Target, a DUF3168 domain-containing protein from Eubacteriales: MADNQWVYDLETNIFSNVATIAKPKLKKKYKSMNFDTAFTTVEKNLDKDPVFPTIYIHEMPGLERGADLEGTSVNAVQETIQVDVITNTKQSDAKGIMAILSDAFKQMRFQITAMPEFKNDSEKKFRSVARFRRIIGANDRLM

Starting minibinder: DEKIRLHAEFYKDYLPRYQARLAAAQGRPVPPRPMTKAEALEYLRRHASQNFSEDVIRRIVRLM

Modelled complex:
């Protein structure tokens, strides 16, 4: 039986690397913000449980790229990660946090596939959204 | 180095909370508990080999 567990581990492993690379830089640049509780892979209702900043990192549906000769193991995937940065301060903070996160994804050889955009759900939330893509093989290192 | 220490901090803090959330979502709520070093070693070997070599895994677990 093929072992495709590595595909299901990608989100957590990418999340770990991005948080580890970015958190020290974020703490230095945005000293008034709390980044120890900012990172999540789980969508939150920020109206009920406000956490600012929030850095929401999650997989988009992936596309398989290649299989072994039997067609049962996954050899590669096109991994797409969406990142949402939400602050309660100002839009330039959301953009600046995203810039630091983008550098972390670049170190992991991801390419940005959509320009950062922002949406305000209310006057008190400032949001920046970006998507990052990389073709990752089963035997590739993520860094 | 600093990256090893930061990864150890991540796995020491985040994974127990995430595992507890998954259990609660499956109708089996349990409080989060710290992972033992043996549990962390097994987890990282099984699930984090694309991030870390065996040597790096052992160094991370040592700091947990």

All structures and binding effects described here were computational predictions, not measurements.

## Step 1: Tyr14

The starting design served as the reference, the design against which a variant was judged. Arginine went in place of Tyr14, a residue in the binder's first helix that rested against target Phe15. In the prediction, the variant seemed to bind far less strongly than the reference, and it was dropped. No reliable bound arrangement emerged. A charged side chain was probably a poor match for this hydrophobic patch.

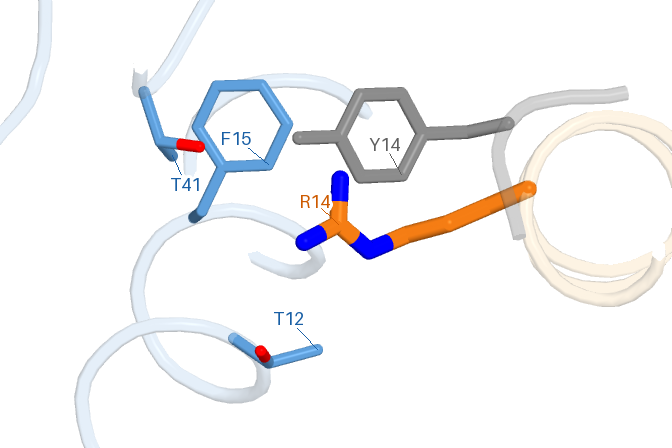
Arginine (orange, new) in place of binder Tyr14 (gray, old), with target Thr12, Phe15 and Thr41 (blue). Only one of the repeated predictions is pictured each time, with dashes for its possible hydrogen bonds; the discussion ignores those that don't recur across predictions.

## Step 2: Arg21

Further along the binder's first helix, glutamate went in place of Arg21, which only grazed target Val42. With this substitution included, the binder was predicted to outbind the reference. Glu21 packed against target Val42, hydrogen-bonded to target Thr40 and formed a salt bridge with target Lys44. Reversing the charge likely turned repulsion from that lysine into attraction. The variant became the reference.

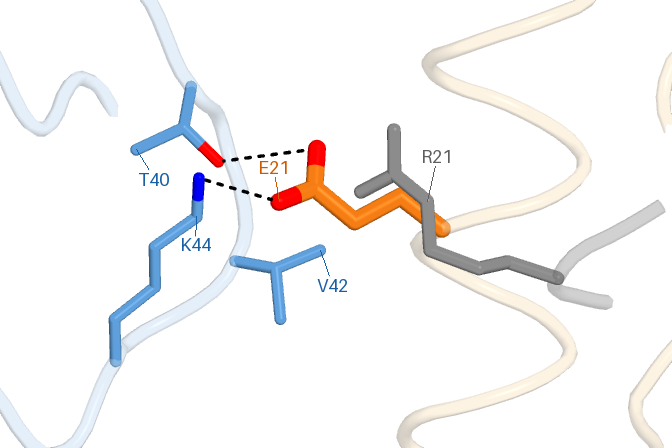
Glutamate in place of binder Arg21, with target Thr40, Val42 and Lys44.

## Step 3: Phe52

Valine went in place of Phe52, a binder loop residue in marginal contact with target Arg141. This left the predicted hold on the target far looser than the reference's, so Phe52 stayed. The variant could not be placed on the target with confidence. So faint a contact did not explain the loss, though the ring may have supported the loop's shape.

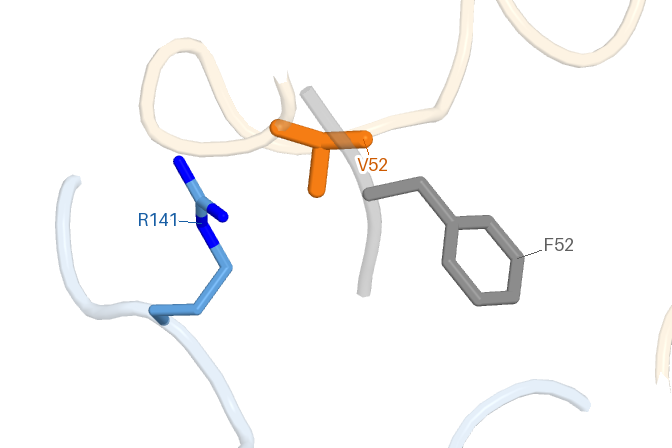
Valine in place of binder Phe52, overlaid on the reference pose, with target Arg141.

## Step 4: Phe10

The binder's first helix received valine in place of Phe10, whose ring lay against target Phe15 and Ser16. As modelled, the variant seemed to bind less strongly than the reference and was set aside. Val10 touched target Ser16 and Ala19 but no longer Phe15, suggesting that it was too short to fill the site. Binder Tyr11 gained packing against target Ser16, while binder Leu6 lost its packing against target Thr20 and binder Glu21 its salt bridge.

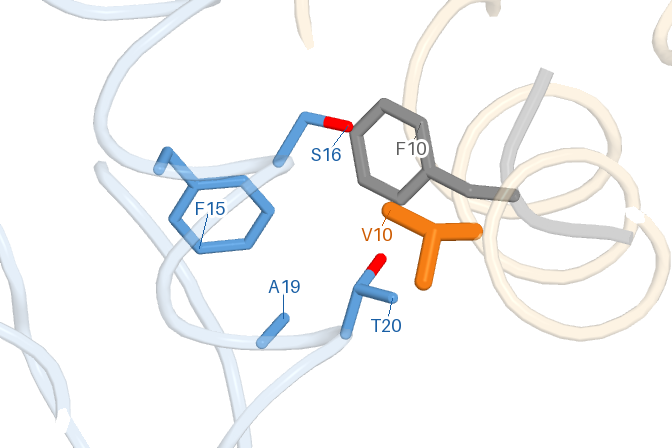
Valine in place of binder Phe10, with target Phe15, Ser16, Ala19 and Thr20.

## Step 5: Ala48

Arginine went in place of Ala48, a binder loop residue that brushed target Asn13. As long as it carried Arg48, the binder was expected to fall far short of the reference. No trustworthy pose was found, perhaps because a long, charged side chain had no room so close to the target helix. Alanine was retained.

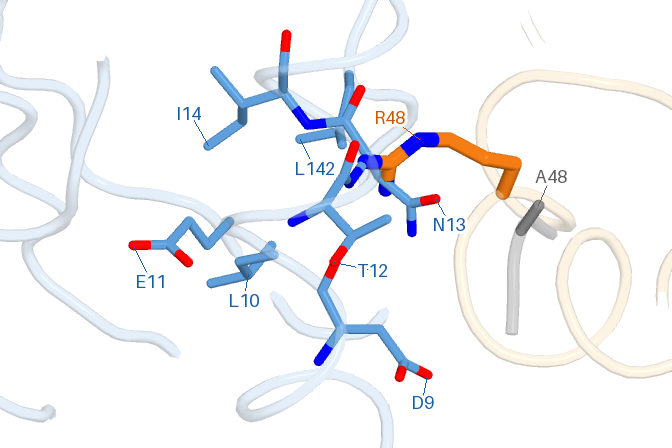
Arginine in place of binder Ala48, overlaid on the reference pose, with target Asp9 through Ile14 and Leu142.

## Step 6: Lys3

Near the start of the binder's first helix, isoleucine went in place of Lys3, which just reached target Thr20. The substitution left the computed hold about as it was in the reference. Ile3 made the same glancing contact, so this position appeared peripheral. The change was not kept.

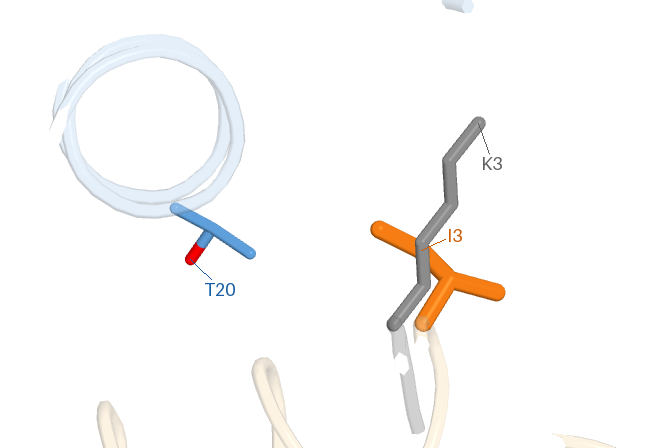
Isoleucine in place of binder Lys3, with target Thr20.

## Step 7: Leu15

Aspartate went in place of Leu15, which lightly touched target Thr12 from the binder's first helix. The variant seemed, by computation, to bind far less strongly than the reference and was discarded. Asp15 had no lasting target contact, and the salt bridge from binder Glu21 to target Lys44 disappeared. Aspartate is charged and a poor helix former, so it may have unsettled the helix or its packing within the binder.

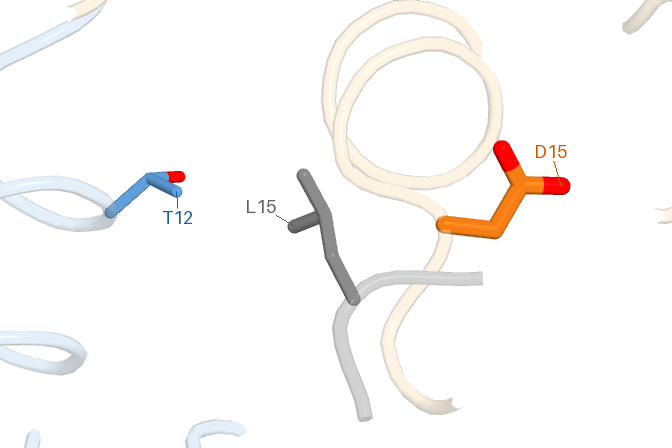
Aspartate in place of binder Leu15, with target Thr12.

## Step 8: His7 and Leu22

The binder's first helix took phenylalanine in place of His7 and lysine in place of Leu22. His7 had hydrogen-bonded to and packed against target Thr20, while Leu22 had leaned on target Val42. With both included, the binder was predicted to outbind the reference, and both were carried forward.

Phe7 lay against target Asn17 and Thr20, and Lys22 formed a salt bridge with target Glu11, although binder Leu6 lost its packing against target Thr20. Broader ring contact, the new charge pair or both could have accounted for the gain.

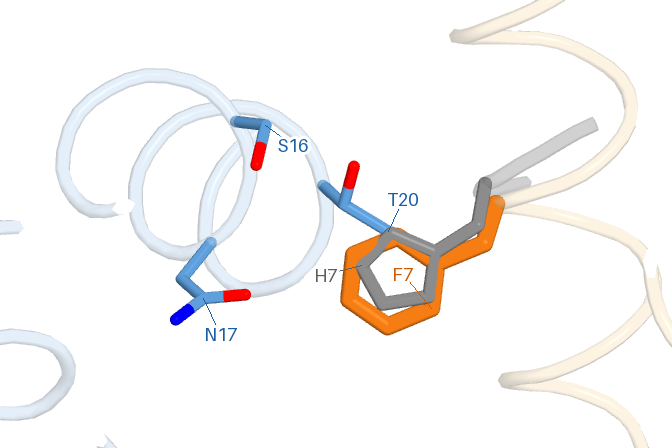
Phenylalanine in place of binder His7, with target Ser16, Asn17 and Thr20.

## Step 9: Ser53

Alanine went in place of Ser53, a binder loop residue that skimmed target Arg141. This left the modelled grip essentially level with the reference's. Ala53 skimmed the same residue, and binder Leu6 gained packing against target Pro24. The serine hydroxyl apparently contributed little, and the reference stood.

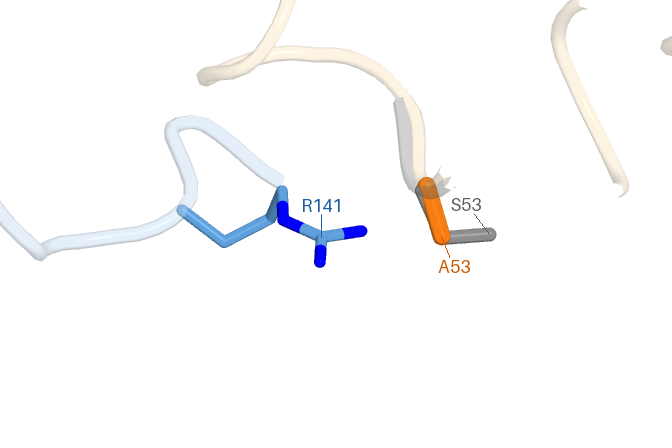
Alanine in place of binder Ser53, with target Arg141.

## Step 10: Leu6

The binder's first helix received arginine in place of Leu6, by now only in faint contact with target Thr20 and Pro24. In the prediction, the variant seemed to bind about as strongly as the reference. Arg6 settled against target Pro24, probably at an edge of the interface where its charge could stay in water. Leu6 was kept.

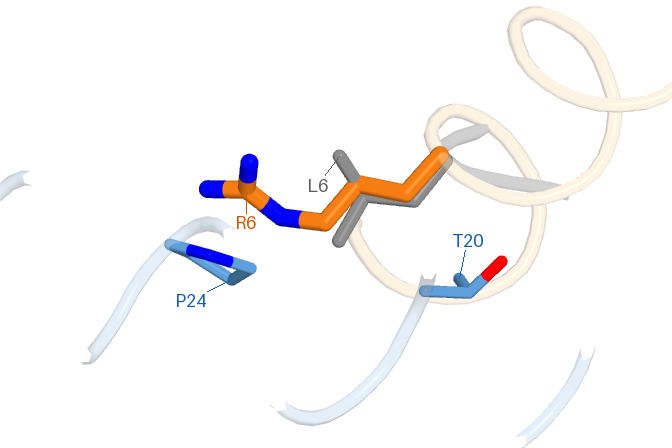
Arginine in place of binder Leu6, with target Thr20 and Pro24.

## Step 11: Arg46

In the binder's second helix, histidine went in place of Arg46, which made slight contact with target Asp3 and Asp9. With His46 included, the binder was expected to track the reference closely. The histidine grazed only target Asp9, and binder Phe52 gained a backbone hydrogen bond to target Arg141. A full positive charge seemed dispensable here, and the reference was unchanged.

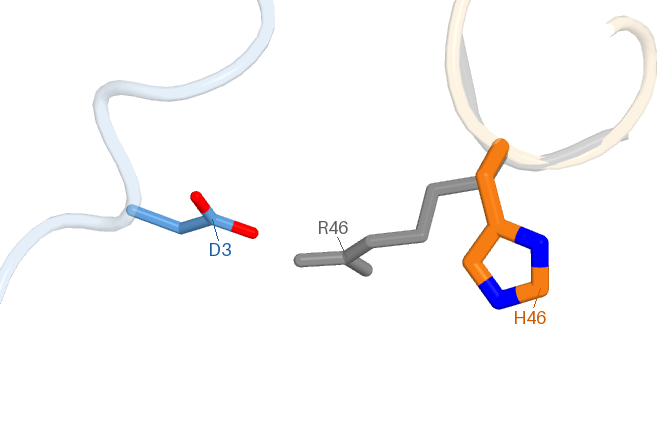
Histidine in place of binder Arg46, with target Asp3.

## Step 12: Tyr18 and Glu21

Lysine went in place of Tyr18 and tyrosine in place of Glu21, both in the binder's first helix. Tyr18 had hydrogen-bonded to target Thr12 and packed against target Thr12, Phe15 and Thr41. Glu21 had engaged target Thr40, Val42 and Lys44. The pair left the predicted hold looser than the reference's and was dropped.

Lys18 hardly reached target Thr12, and Tyr21 found no steady partner. Binder Lys22 lost its salt bridge and binder Tyr14 a hydrogen bond to the target Phe39 backbone. New packing by binder Leu6 and Tyr14 apparently did not compensate, but the loss could not be assigned to either substitution alone.

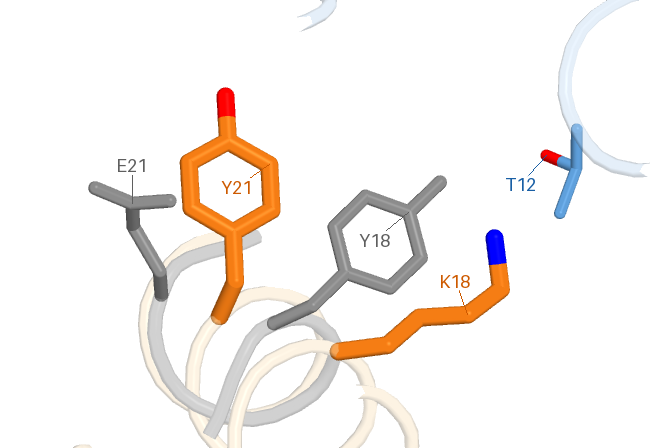
Lysine and tyrosine in place of binder Tyr18 and Glu21, with the old binder overlaid on the new pose and target Thr12 shown.

## Step 13: Arg46 and Asn51

The binder took leucine in place of Arg46 in its second helix and aspartate in place of Asn51 in the following loop. Arg46 had brushed target Asp3 and Asp9. Asn51 had packed against target Asn13 and hydrogen-bonded to its backbone and to target Ser16 and Asn17. As modelled, the variant seemed to bind far less strongly than the reference, and neither change was kept.

Leu46 grazed target Asp9. Asp51 still bonded to target Asn17 but otherwise shifted to target Leu142, which binder Gln50 lost, and packing also changed along the binder's first helix. Aspartate lacks asparagine's hydrogen-bond donor, which may have rearranged the loop, though a contribution from Leu46 could not be excluded.

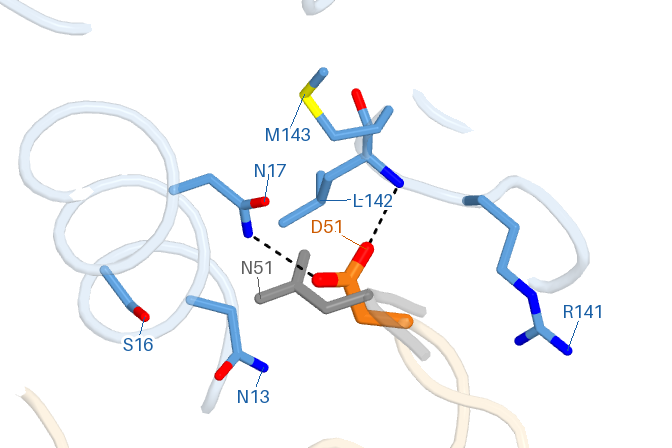
Aspartate in place of binder Asn51, with target Asn13, Ser16, Asn17 and Arg141 through Met143.

## Step 14: Tyr11

Isoleucine went in place of Tyr11, which hydrogen-bonded to target Ser16 from the binder's first helix. As long as Ile11 was present, the binder was predicted to underperform the reference by a wide margin. Its placement on the target became uncertain. The site probably needed tyrosine's reach, ring or hydroxyl, and Tyr11 remained.

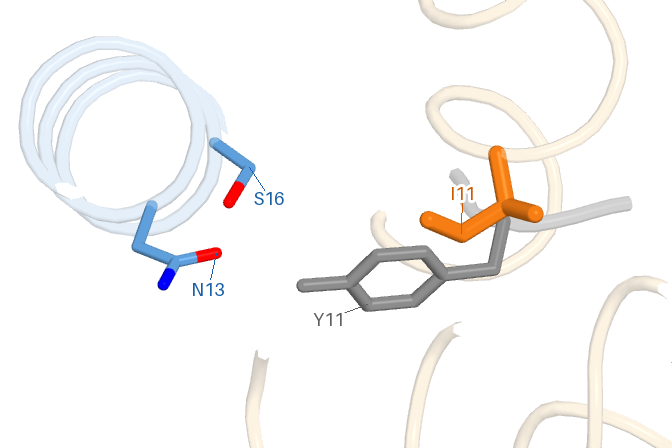
Isoleucine in place of binder Tyr11, with target Asn13 and Ser16.

## Step 15: Tyr14

Methionine went in place of binder Tyr14, which in the current reference packed against target Phe15 and Phe39 and hydrogen-bonded to the latter's backbone. The substitution left the computed hold tighter, and the variant became the reference. Met14 nestled against target Ala19 and Phe39 without that hydrogen bond. Taken with the arginine of step 1, this suggested that a flexible side chain suited the patch provided it was nonpolar.

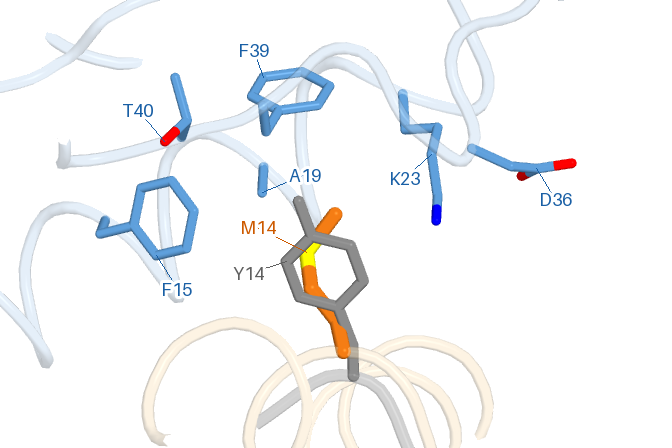
Methionine in place of binder Tyr14, with target Phe15, Ala19, Lys23, Asp36, Phe39 and Thr40.

## Step 16: Gln50

The binder loop received tryptophan in place of Gln50. The glutamine had hydrogen-bonded to the backbone of target Gly137, Ala138 and Asp140, and met target Leu142 through packing and a backbone-to-backbone hydrogen bond. In the prediction, the variant seemed to bind less strongly than the reference, so Gln50 stayed.

Trp50 spread over target Trp6, Leu10, Asn13, Ile136, Asp140 and Leu142, and binder Leu6 gained packing against target Pro24. The glutamine's hydrogen bonds were gone, however, as was the bond from binder Asn51 to the target Asn13 backbone. Wider packing apparently could not replace that polar network.

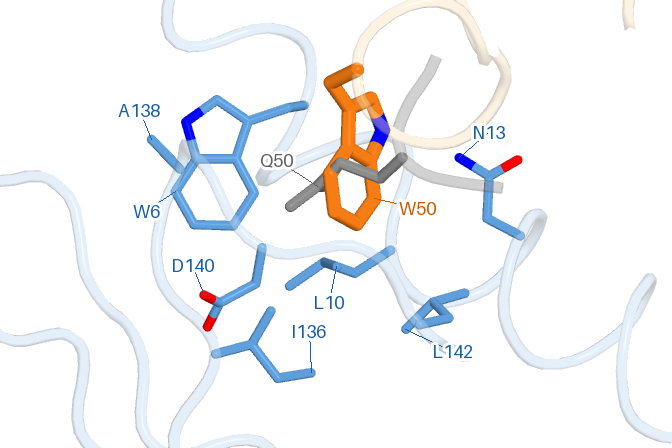
Tryptophan in place of binder Gln50, with target Trp6, Leu10, Asn13, Ile136, Ala138, Asp140 and Leu142.

## Step 17: His47

In the binder's second helix, leucine went in place of His47. The histidine had packed against target Gln5 and Asp9, hydrogen-bonded to that aspartate, and bonded through its own backbone to target Asn13. With Leu47 included, the binder was expected to trail the reference by far, and the change was discarded. No dependable complex was obtained. Leucine's side chain cannot form hydrogen bonds and likely suited this polar, acidic surface poorly.

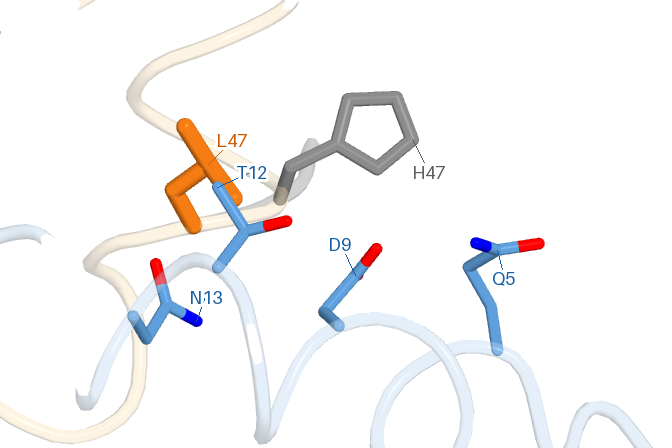
Leucine in place of binder His47, overlaid on the reference pose, with target Gln5, Asp9, Thr12 and Asn13.

## Step 18: Glu21 and Gln50

The binder took leucine in place of Glu21 and methionine in place of Gln50. Glu21 had engaged target Thr40, Val42 and Lys44, and Gln50 had bonded to the backbone of the target's C-terminal loop. Together the substitutions left the modelled hold looser than the reference's, and neither was kept.

Leu21 retained only the packing against target Val42. Met50 touched target Trp6, Leu10 and Leu142 and preserved the backbone bond to that last residue. Both positions had given up polar side-chain contacts, and either or both may have caused the decline.

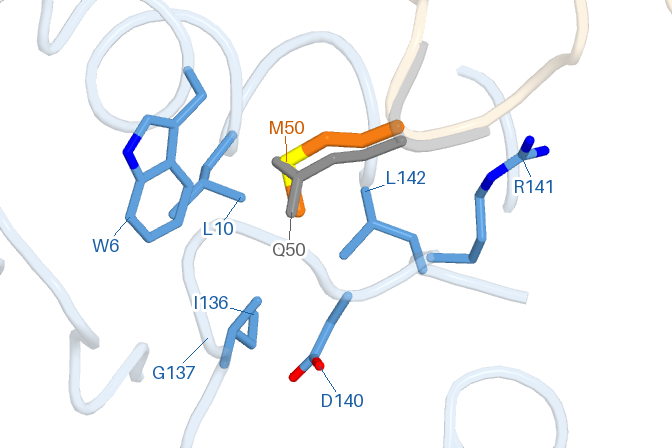
Methionine in place of binder Gln50, with target Trp6, Leu10, Ile136, Gly137 and Asp140 through Leu142.

## Step 19: Arg17

Lysine went in place of Arg17, which reached from the binder's first helix to hydrogen-bond with the backbone of target Asp36. By computation, the variant seemed to bind about as strongly as the reference. Lys17 made no persistent target contact, suggesting that the bond was worth little. Arg17 was retained.

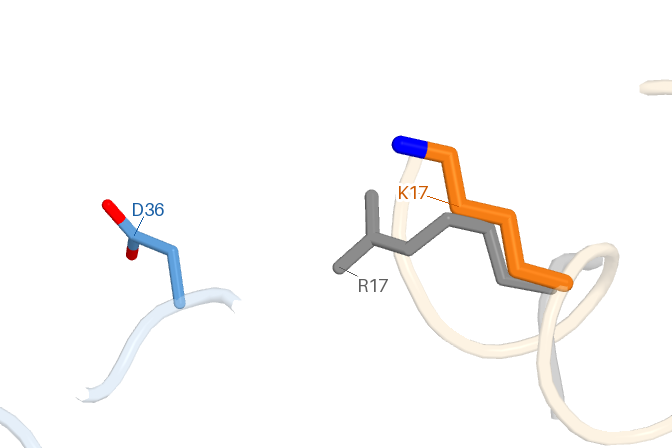
Lysine in place of binder Arg17, with target Asp36.

## Final design

The best design was the reference from step 15, predicted to bind far more strongly than the start and with a confidently modelled interface. It carried phenylalanine in place of His7, methionine in place of Tyr14, glutamate in place of Arg21 and lysine in place of Leu22.

Final sequence: DEKIRLFAEFYKDMLPRYQAEKAAAQGRPVPPRPMTKAEALEYLRRHASQNFSEDVIRRIVRLM

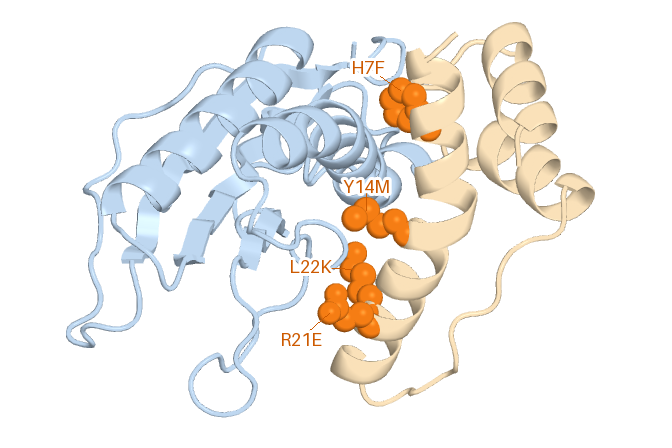
The whole final complex, with the target pale blue, the binder pale orange and the side chains that differ from the start as orange spheres.

## What the predictions favored

Along the binder's first helix, the predictions favored large, uncharged side chains facing target Phe15 to Thr20 and Phe39: phenylalanine at position 10, tyrosine at 11 and methionine at 14. They also favored an acid at binder position 21, opposite target Lys44. Binder Phe7, Tyr18 and Lys22 contributed ring packing, a hydrogen bond and a salt bridge, respectively, but were only ever changed in paired substitutions.

In the binder's second helix and loop, the predictions favored hydrogen-bonding side chains over hydrophobic ones: His47 against target Asp9, Gln50 against the backbone of the target's C-terminal loop and, less certainly, Asn51 against target Asn13 and Asn17.

The predictions disfavored arginine at binder position 14, short branched residues at 10 and 11, and trading the polar anchors for packing. They also favored keeping binder Leu15, Ala48 and Phe52, where the replacements tried were very costly even though the original residues scarcely touched the target. Binder positions 3, 6, 17, 46 and 53 each tolerated the single substitution tried, with no clear change in predicted binding.